The binder covers a patch of strands and loops, bordered by a short helix, on a fungal deoxyuridine 5'-triphosphate nucleotidohydrolase (dUTPase). All structures and effects on binding described here are computed, not measured.

Target sequence: MSATTTSTTATQSSKLLIKRLSEFAQLPTRGSAHAAGYDLYCARDNVIPAQGKALVDTDLSLAIPEGHYGRVAPRSGLASKHHIDTGAGVIDSDYRGPLKVLLFNFSKEDYKVAQGDRIAQLIIERISTPDIMEVESLEESVRGANGFGSTGYK

Starting minibinder: SEAERAVEEYERFVERAGPEDFYEIMGRFYDTYHRIAESGLSRREKRRLYRRLKRIVRRFARRHRRELSEEELLVLANGVELLDEAIEELMNQ

Predicted structure:
């Protein structure tokens, strides 16, 4: 209805598009203009069992700009103080499912996560995915066997 | 020092450990990291201990890479990154 919007054209190369999947979702935020990542917030209370793991909801869906991917990375204070780390990996630019954060608890006590807590950070990274070209040799047909740093051509 | 002994004890534990000990390996990793960080050692000594801890974790990951899950391997890599960040911070001080 009214919240539409956004064009799916052209990837919106300068914007990270986000849909909140519930009223409990909080938009990612950056701590400063130079922060590498966006804080991700827990959407509902959870408990990460001692010596275990839990999948924590953000209630967000993302459209990461084309030519990029998302990486869910730990918050260093959470890791160093509470032994909580993330096991989540790469989020491709065409993934539209709910973003969840896998958290491991390496302490001997259950760790409570409350709605609104910052649980991880999202880093958006540019990538290049060039076509693959198989060749018979690398640099040897141009540099010869002189080793790296040699300029054996021309 | 107490931090140096913690690293030595961690190394001995990890040498005997297997993939089924993953949670204890990481719990002891963070405890050891914390002991180095809170120690009164010089920045150079702390960096040396962080590098030693990094080698221990990387060896465990390589030794067991076929038996550890993708998520567990990522956690180990995050631990290495934590150590690299700590080393860099000490160099910039």
């Amino acid at each position: 209805m009214s919240a539409t919007t956004t064009s799916t054209t052209a990837t919106q190369s300068s914007k990270l598009l986000i849909k909140r999947l519930s009223e409990f979702a909080q938009l990612p935020t950056r701590g400063s203009a130079h922060a590498a990542g966006y804080d991700l917030y827990c959407a509902r209370d959870n408990v990460i069992p001692a010596q275990g793991k839990a999948l924590v909801d953000t209630d967000l869906s993302l459209a990461i700009p084309e030519g990029h991917y998302g990486r869910v990375a730990p918050r260093s204070g959470l890791a160093s103080k509470h032994h909580i780390d993330t096991g989540a990996g790469v989020i491709d630019s065409d993934y539209r499912g709910p973003l969840k954060v896998l958290l491991f608890n390496f302490s001997k006590e259950d760790y409570k996560v409350a709605q609104g807590d910052r649980i991880a950070q999202l880093i958006i990274e540019r990538i290049s995915t060039p076509d693959i070209m198989e060749v018979e040799s690398l640099e040897e047909s141009v540099r010869g066997a002189n080793g790296f740093g040699s300029t054996g051509y021309k | 020092s107490e931090a140096e002994r913690a690293v030595e004890e961690y190394e001995r534990f990890v040498e005997r450990a297997g993939p089924e000990d993953f949670y204890e390996i990481m719990g002891r990793f963070y405890d050891t990291y914390h002991r180095i960080a809170e120690s009164g050692l010089s920045r150079r000594e702390k960096r040396r201990l962080y590098r030693r801890l990094k080698r221990i974790v990387r060896r465990f990951a390589r030794r067991h890479r076929r038996e550890l899950s993708e998520e567990e391997l990522l956690v180990l890599a995050n631990g290495v990154e934590l150590l690299d960040e700590a080393i860099e911070e000490l160099m910039n001080q």

At the start, binder helix 2 lays F22, Y23 and M26 over the target's aromatic pair, F104 and F106, while binder Y30 hydrogen-bonds to target D85. Helix 4 adds E71, L74, V75 and N78 to the interface. Each candidate is made from and compared with the reference, the best design so far.

## Candidate 1

What does Y23->T + M26->F + G27->V do to the starting design?

Prediction: It scores below the reference and is dropped. Binder Y23 normally rests against target Q51, G52, F104 and F106, with binder M26 and G27 also near F106. The candidate has no reliable placement, so its contacts are unknown. Losing the broad tyrosine ring is one plausible cost.

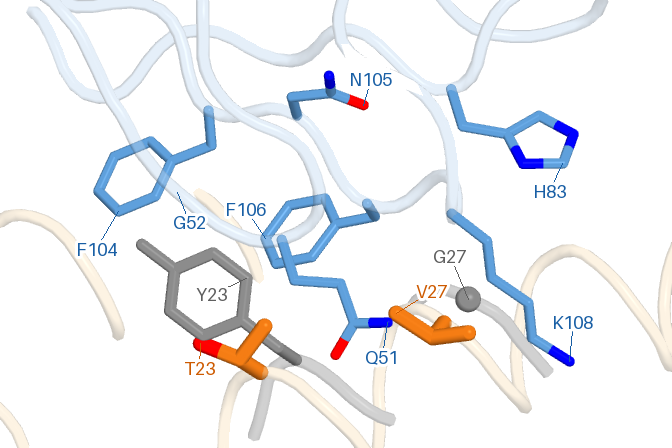
Y23->T and G27->V near target Q51, H83, F104 and F106, with old side chains gray, new ones orange and target residues blue. The close-ups each come from a single predicted structure, whose polar contacts are dashed; some don't hold up in repeat predictions, and the text doesn't count them.

## Candidate 2

How does E24->N + M26->E + Y33->F + N78->R fare?

Prediction: It badly underperforms in silico. In the reference, binder N78 hydrogen-bonds to target D85 and the backbone of T86, while binder E24 and Y33 only graze the surface. The model cannot place the candidate with confidence. Arginine may be too long for the asparagine's site, and glutamate at 26 would put a charge against target F106.

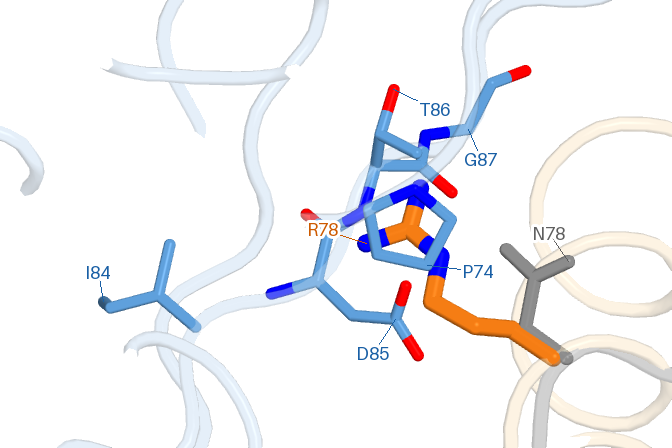
N78->R, overlaid on the reference pose, near target P74, D85 and T86.

## Candidate 3

What follows from Y30->F + V75->M + N78->R?

Prediction: Predicted affinity is far lower, and the starting design remains the reference. All three original residues contact target D85, and no dependable arrangement emerges once they are replaced. N78->R is shared with the previous candidate, which makes it a suspect, though neither isolates it.

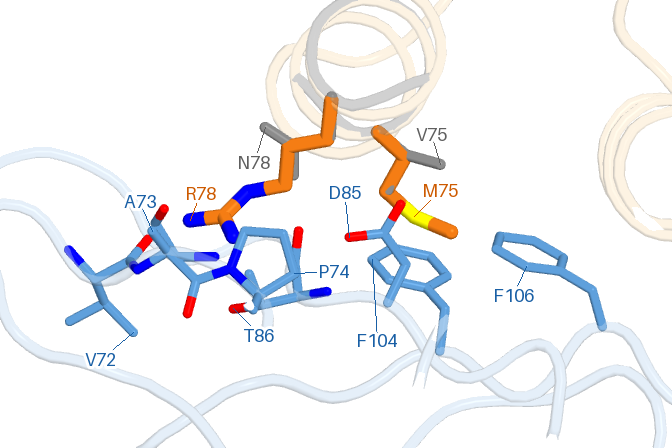
N78->R and V75->M, overlaid on the reference pose, near target P74, D85, F104 and F106.

## Candidate 4

Where does H34->N + E72->M + L74->N + V75->A rank?

Prediction: It outperforms the reference in silico, and all four changes carry forward. Binder N34 hydrogen-bonds to the backbone of target S80, which histidine only brushes. Binder N74 trades leucine's packing against target A88 for a hydrogen bond to the G87 backbone. Binder A75 keeps valine's contacts with target F104 and F106 but leaves D85, and binder M72 just reaches F104.

Elsewhere, binder Y33 settles against target S80, binder N78 adds a hydrogen bond to target T86, and binder E81 forms a salt bridge with target R71. Short amides probably suit the exposed backbone here, but no single change can take the credit.

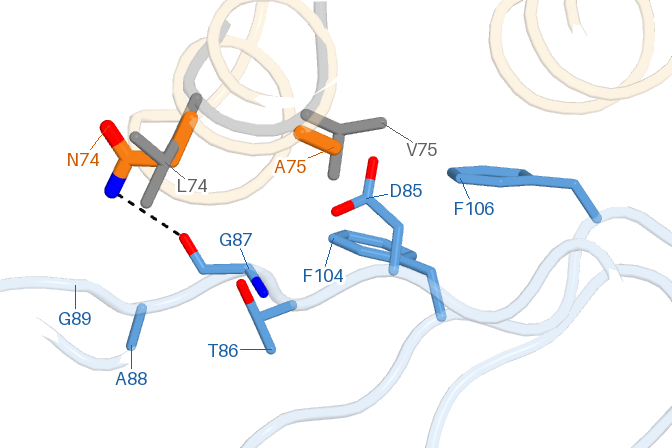
V75->A and L74->N beside target D85, G87, A88, F104 and F106.

## Candidate 5

What is the effect of F22->Y + G27->A + N34->H + N78->D?

Prediction: The set is predicted to destabilize the complex severely, and it yields no trustworthy pose. It removes the binder asparagine that bonds to target S80 and adds a hydroxyl to the ring lying on target F104 and F106. Aspartate at 78 would also face target D85, so repulsion may contribute.

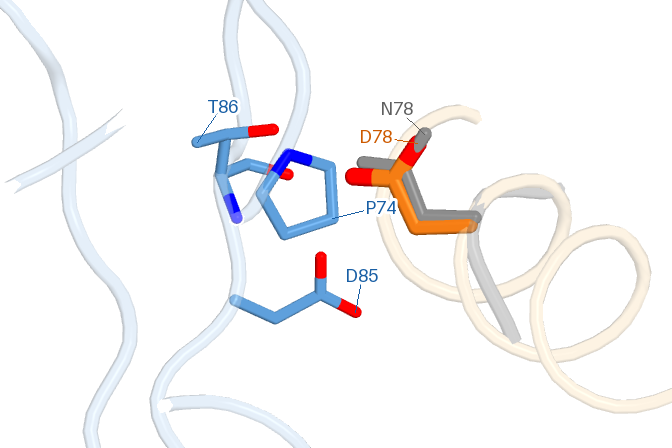
N78->D, overlaid on the reference pose, beside target P74, D85 and T86.

## Candidate 6

How does the complex respond to L82->A?

Prediction: It scores about level with the reference, which is kept. Binder L82 only skims target S76, and alanine makes no lasting contact, so there seems to be little to lose at this stage.

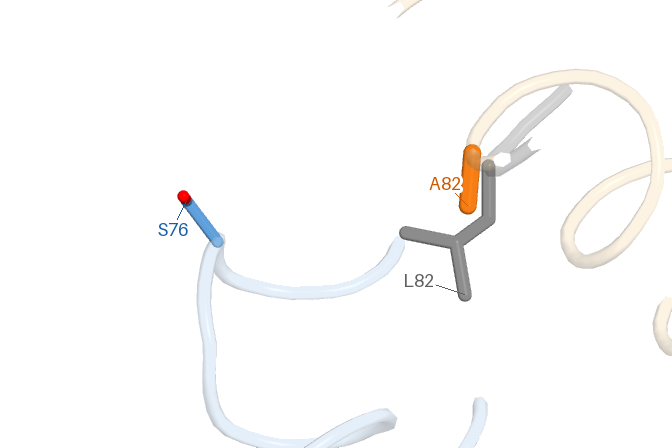
L82->A near target S76.

## Candidate 7

What comes of M26->N + A75->T + L82->F?

Prediction: The candidate scores far below the reference and docks differently. Binder residues 26 and 75 leave the target's aromatic pair for target D110, with N26 hydrogen-bonding to it. Binder F82 lands on target N46, V47 and K112. Polar side chains at 26 and 75 may be poor partners for the rings at the original site.

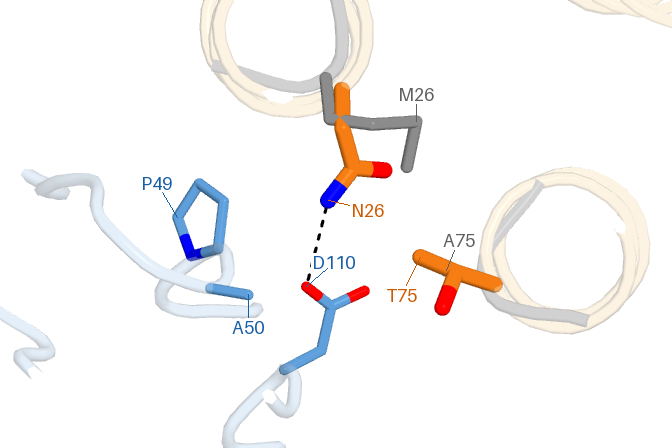
A75->T and M26->N near target P49, A50 and D110, with the old binder overlaid on the new pose.

## Candidate 8

What happens with E81->W?

Prediction: Predicted affinity is higher, and this becomes the reference. Binder residue 81 gives up its salt bridge with target R71 and instead lies against target R71, A73, P74 and I123. The large ring probably gains more by covering this mostly nonpolar surface than the exposed charge pair provides.

Other contacts shift too. Binder E71 gains a salt bridge with target K53, while binder N78 loses its hold on target D85 and binder A75 leaves target F106.

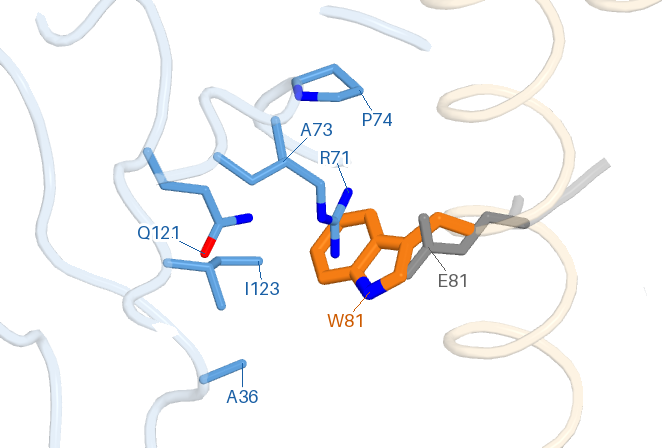
E81->W among target R71, A73, P74 and I123.

## Candidate 9

How does E71->K compare?

Prediction: It underperforms in silico, so glutamate stays. Lysine still leans on target L102 and F104, but the salt bridge with target K53 and the contact with G87 disappear. Since much of the packing survives, the reversed charge is the likely cause.

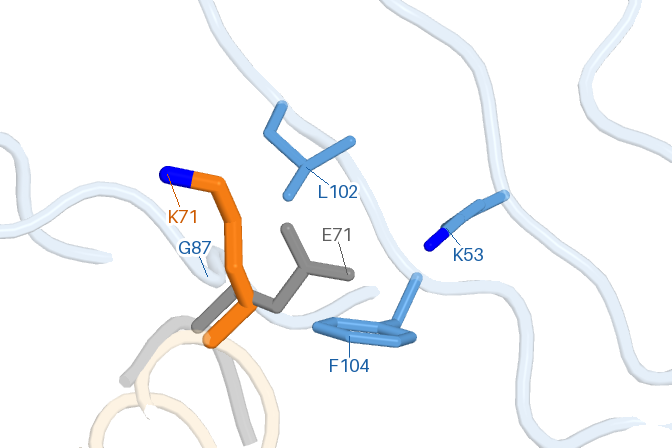
E71->K beside target K53, G87, L102 and F104.

## Candidate 10

What does R62->Q do?

Prediction: Predicted affinity is essentially unchanged, and the reference stands. Position 62 lies on binder helix 3, where neither arginine nor glutamine keeps up a contact with the target.

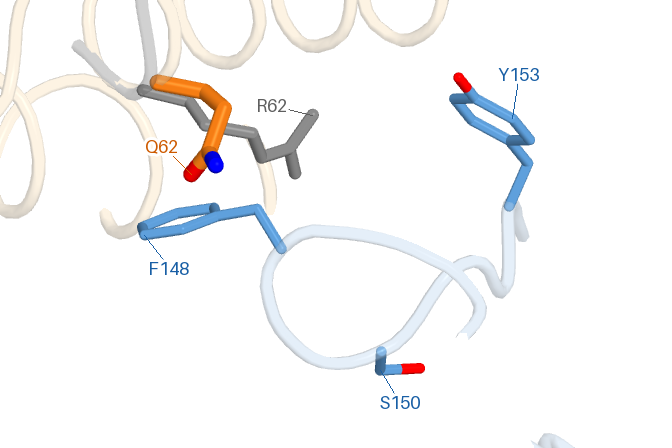
R62->Q, shown with target F148, S150 and Y153.

## Candidate 11

How does G27->F + Y30->F + R58->E fare?

Prediction: The set is predicted to stabilize the complex and forms the new reference. Where glycine hardly reaches the target, binder F27 fits against target H83, F106, S107 and K108. Binder F30 retains tyrosine's packing on target A79, H83, D85 and F106, without the hydrogen bond to D85. Binder position 58, on helix 3, has no persistent contact either way.

Binder E24 also gains a salt bridge with target K108, while binder D31 loses a hydrogen bond to target H83. Filling the space at 27 is a plausible source of the gain, although the three changes arrive together.

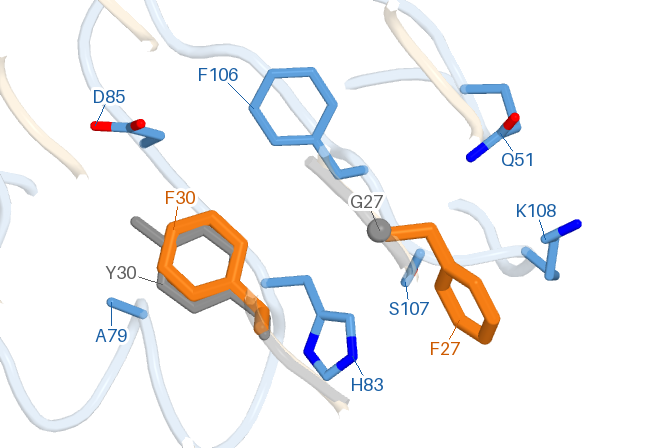
Y30->F and G27->F near target A79, H83, D85, F106 and K108.

## Candidate 12

What results from F30->L + M72->L + A75->N?

Prediction: Predicted affinity is much lower. Binder L30 still meets target A79 and H83 but no longer D85 or F106, and binder N34 loses its bond to target S80. Binder L72 lacks methionine's light contact with target F104. Binder N75 stays on the target's aromatic pair, where an amide has few ways to satisfy its hydrogen bonds. Both the lost ring and this added polarity could matter.

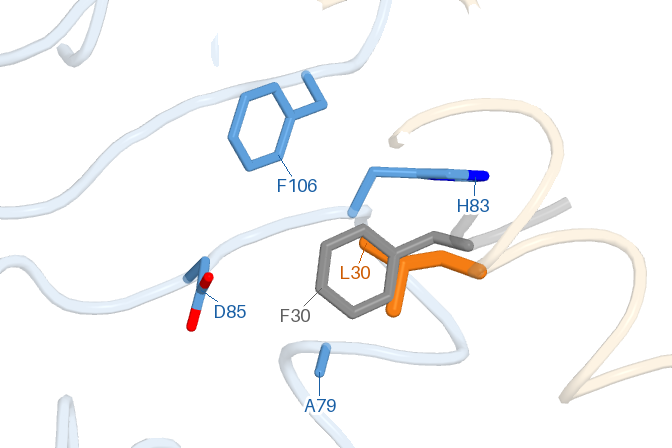
F30->L beside target A79, H83, D85 and F106.

## Candidate 13

Where does F27->G + G79->A + W81->E rank?

Prediction: It scores far below the reference. Binder G27 only grazes target H83 and F106, and binder E81 scarcely reaches target R71, so both rings' packing is gone. The salt bridges to target K108 and K53 also vanish. Binder A79, like glycine, just brushes target D85. The missing rings probably explain much of the drop, though the added methyl group may contribute.

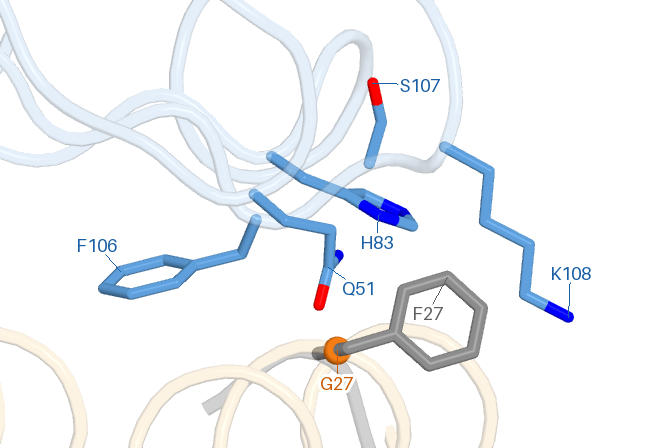
F27->G near target H83, F106, S107 and K108.

## Candidate 14

What is the effect of G79->E?

Prediction: This single change is predicted to destabilize the complex greatly. Glycine sits lightly against target D85, whereas glutamate brings a second negative charge close to it. Binder F30, W81 and L82 lose packing with target D85, I123 and P74, respectively. Repulsion, perhaps with crowding, appears to disturb the surrounding interface.

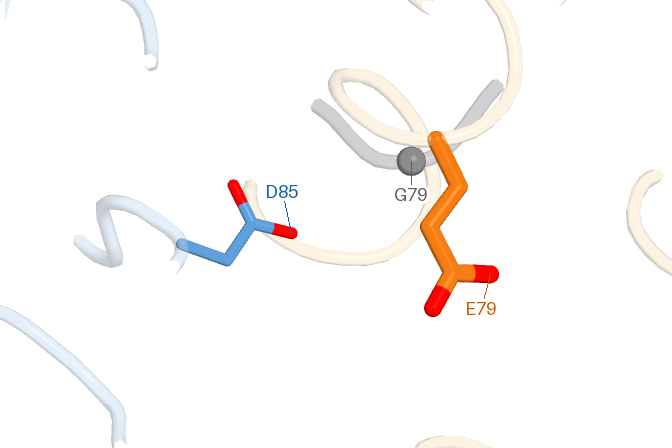
G79->E next to target D85.

## Candidate 15

What happens with F22->L + Y23->F + F27->P + L82->F?

Prediction: The candidate underperforms in silico by a wide margin. Binder L22 loses target F104, and binder P27 keeps only target F106 of the ring's former partners. The salt bridge to target K108 goes, as does binder F30's contact with F106. Binder F23 preserves tyrosine's contacts, while binder residue 82 shifts from target P74 and S76 to S76, A79 and S80. Thinner aromatic packing and proline's tendency to distort a helix are both reasonable explanations.

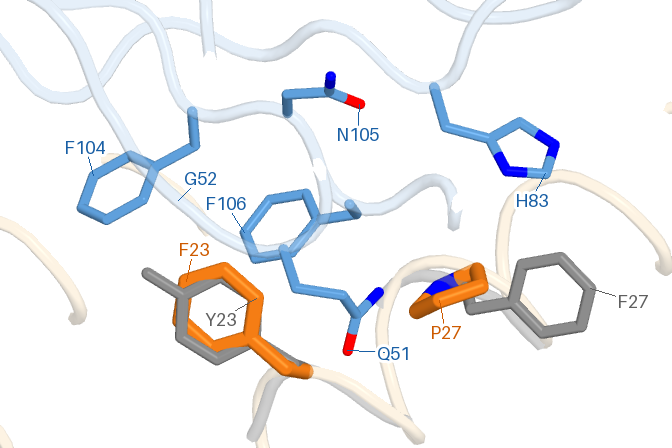
Y23->F and F27->P near target Q51, H83, F104 and F106, with the old binder overlaid on the new pose.

## Candidate 16

How does Y33->F compare?

Prediction: It scores about the same as the reference and is not adopted. Binder Y33 now has only a faint contact with target S80, and phenylalanine has no steady one, suggesting that the hydroxyl adds little.

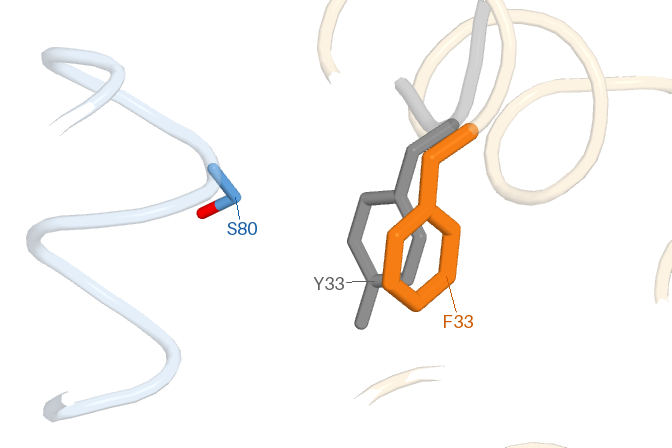
Y33->F near target S80.

## The final design

Candidate 11 is the best overall, scoring far above the start with a confidently predicted interface. It carries G27->F + Y30->F + H34->N + R58->E + E72->M + L74->N + V75->A + E81->W.

Final sequence: SEAERAVEEYERFVERAGPEDFYEIMFRFFDTYNRIAESGLSRREKRRLYRRLKRIVERFARRHRRELSEEMLNALANGVWLLDEAIEELMNQ

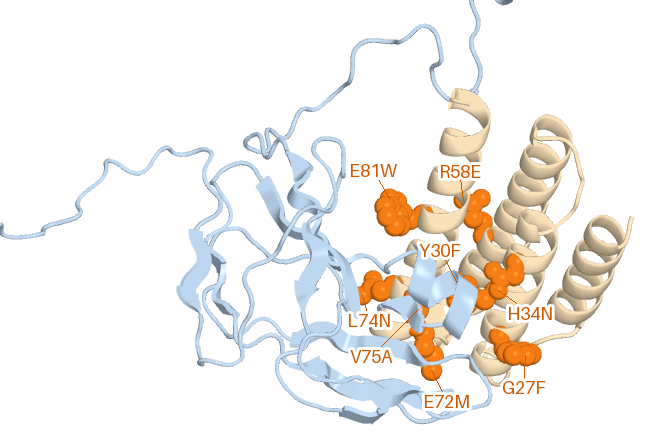
The whole final complex, with the target pale blue, the binder pale orange and side chains that differ from the start as orange spheres.

## What does this target want from a binder?

The predictions favor broad nonpolar packing in two places. On binder helix 2, F22, Y23, M26, F27 and F30 cover the area around target F104, F106 and H83, supported by a small A75 from helix 4. Farther along helix 4, W81 covers target A73, P74 and I123, and it is the only gain traced to a single change.

Around that packing, the favored design uses asparagines at binder positions 34, 74 and 78 to bond to the backbone of target S80, G87 and T86, respectively. Binder E71 pairs with target K53, and binder E24 with target K108. Binder positions 33 and 62 tolerate the single changes tried.

The predictions most directly disfavor a positive charge at binder position 71 and a negative one at 79, where glycine leaves room for target D85. With less certainty, because those changes come in groups, they also disfavor replacing binder N78, putting polar side chains at 26 or 75, and exchanging the rings of helix 2 for smaller residues or proline.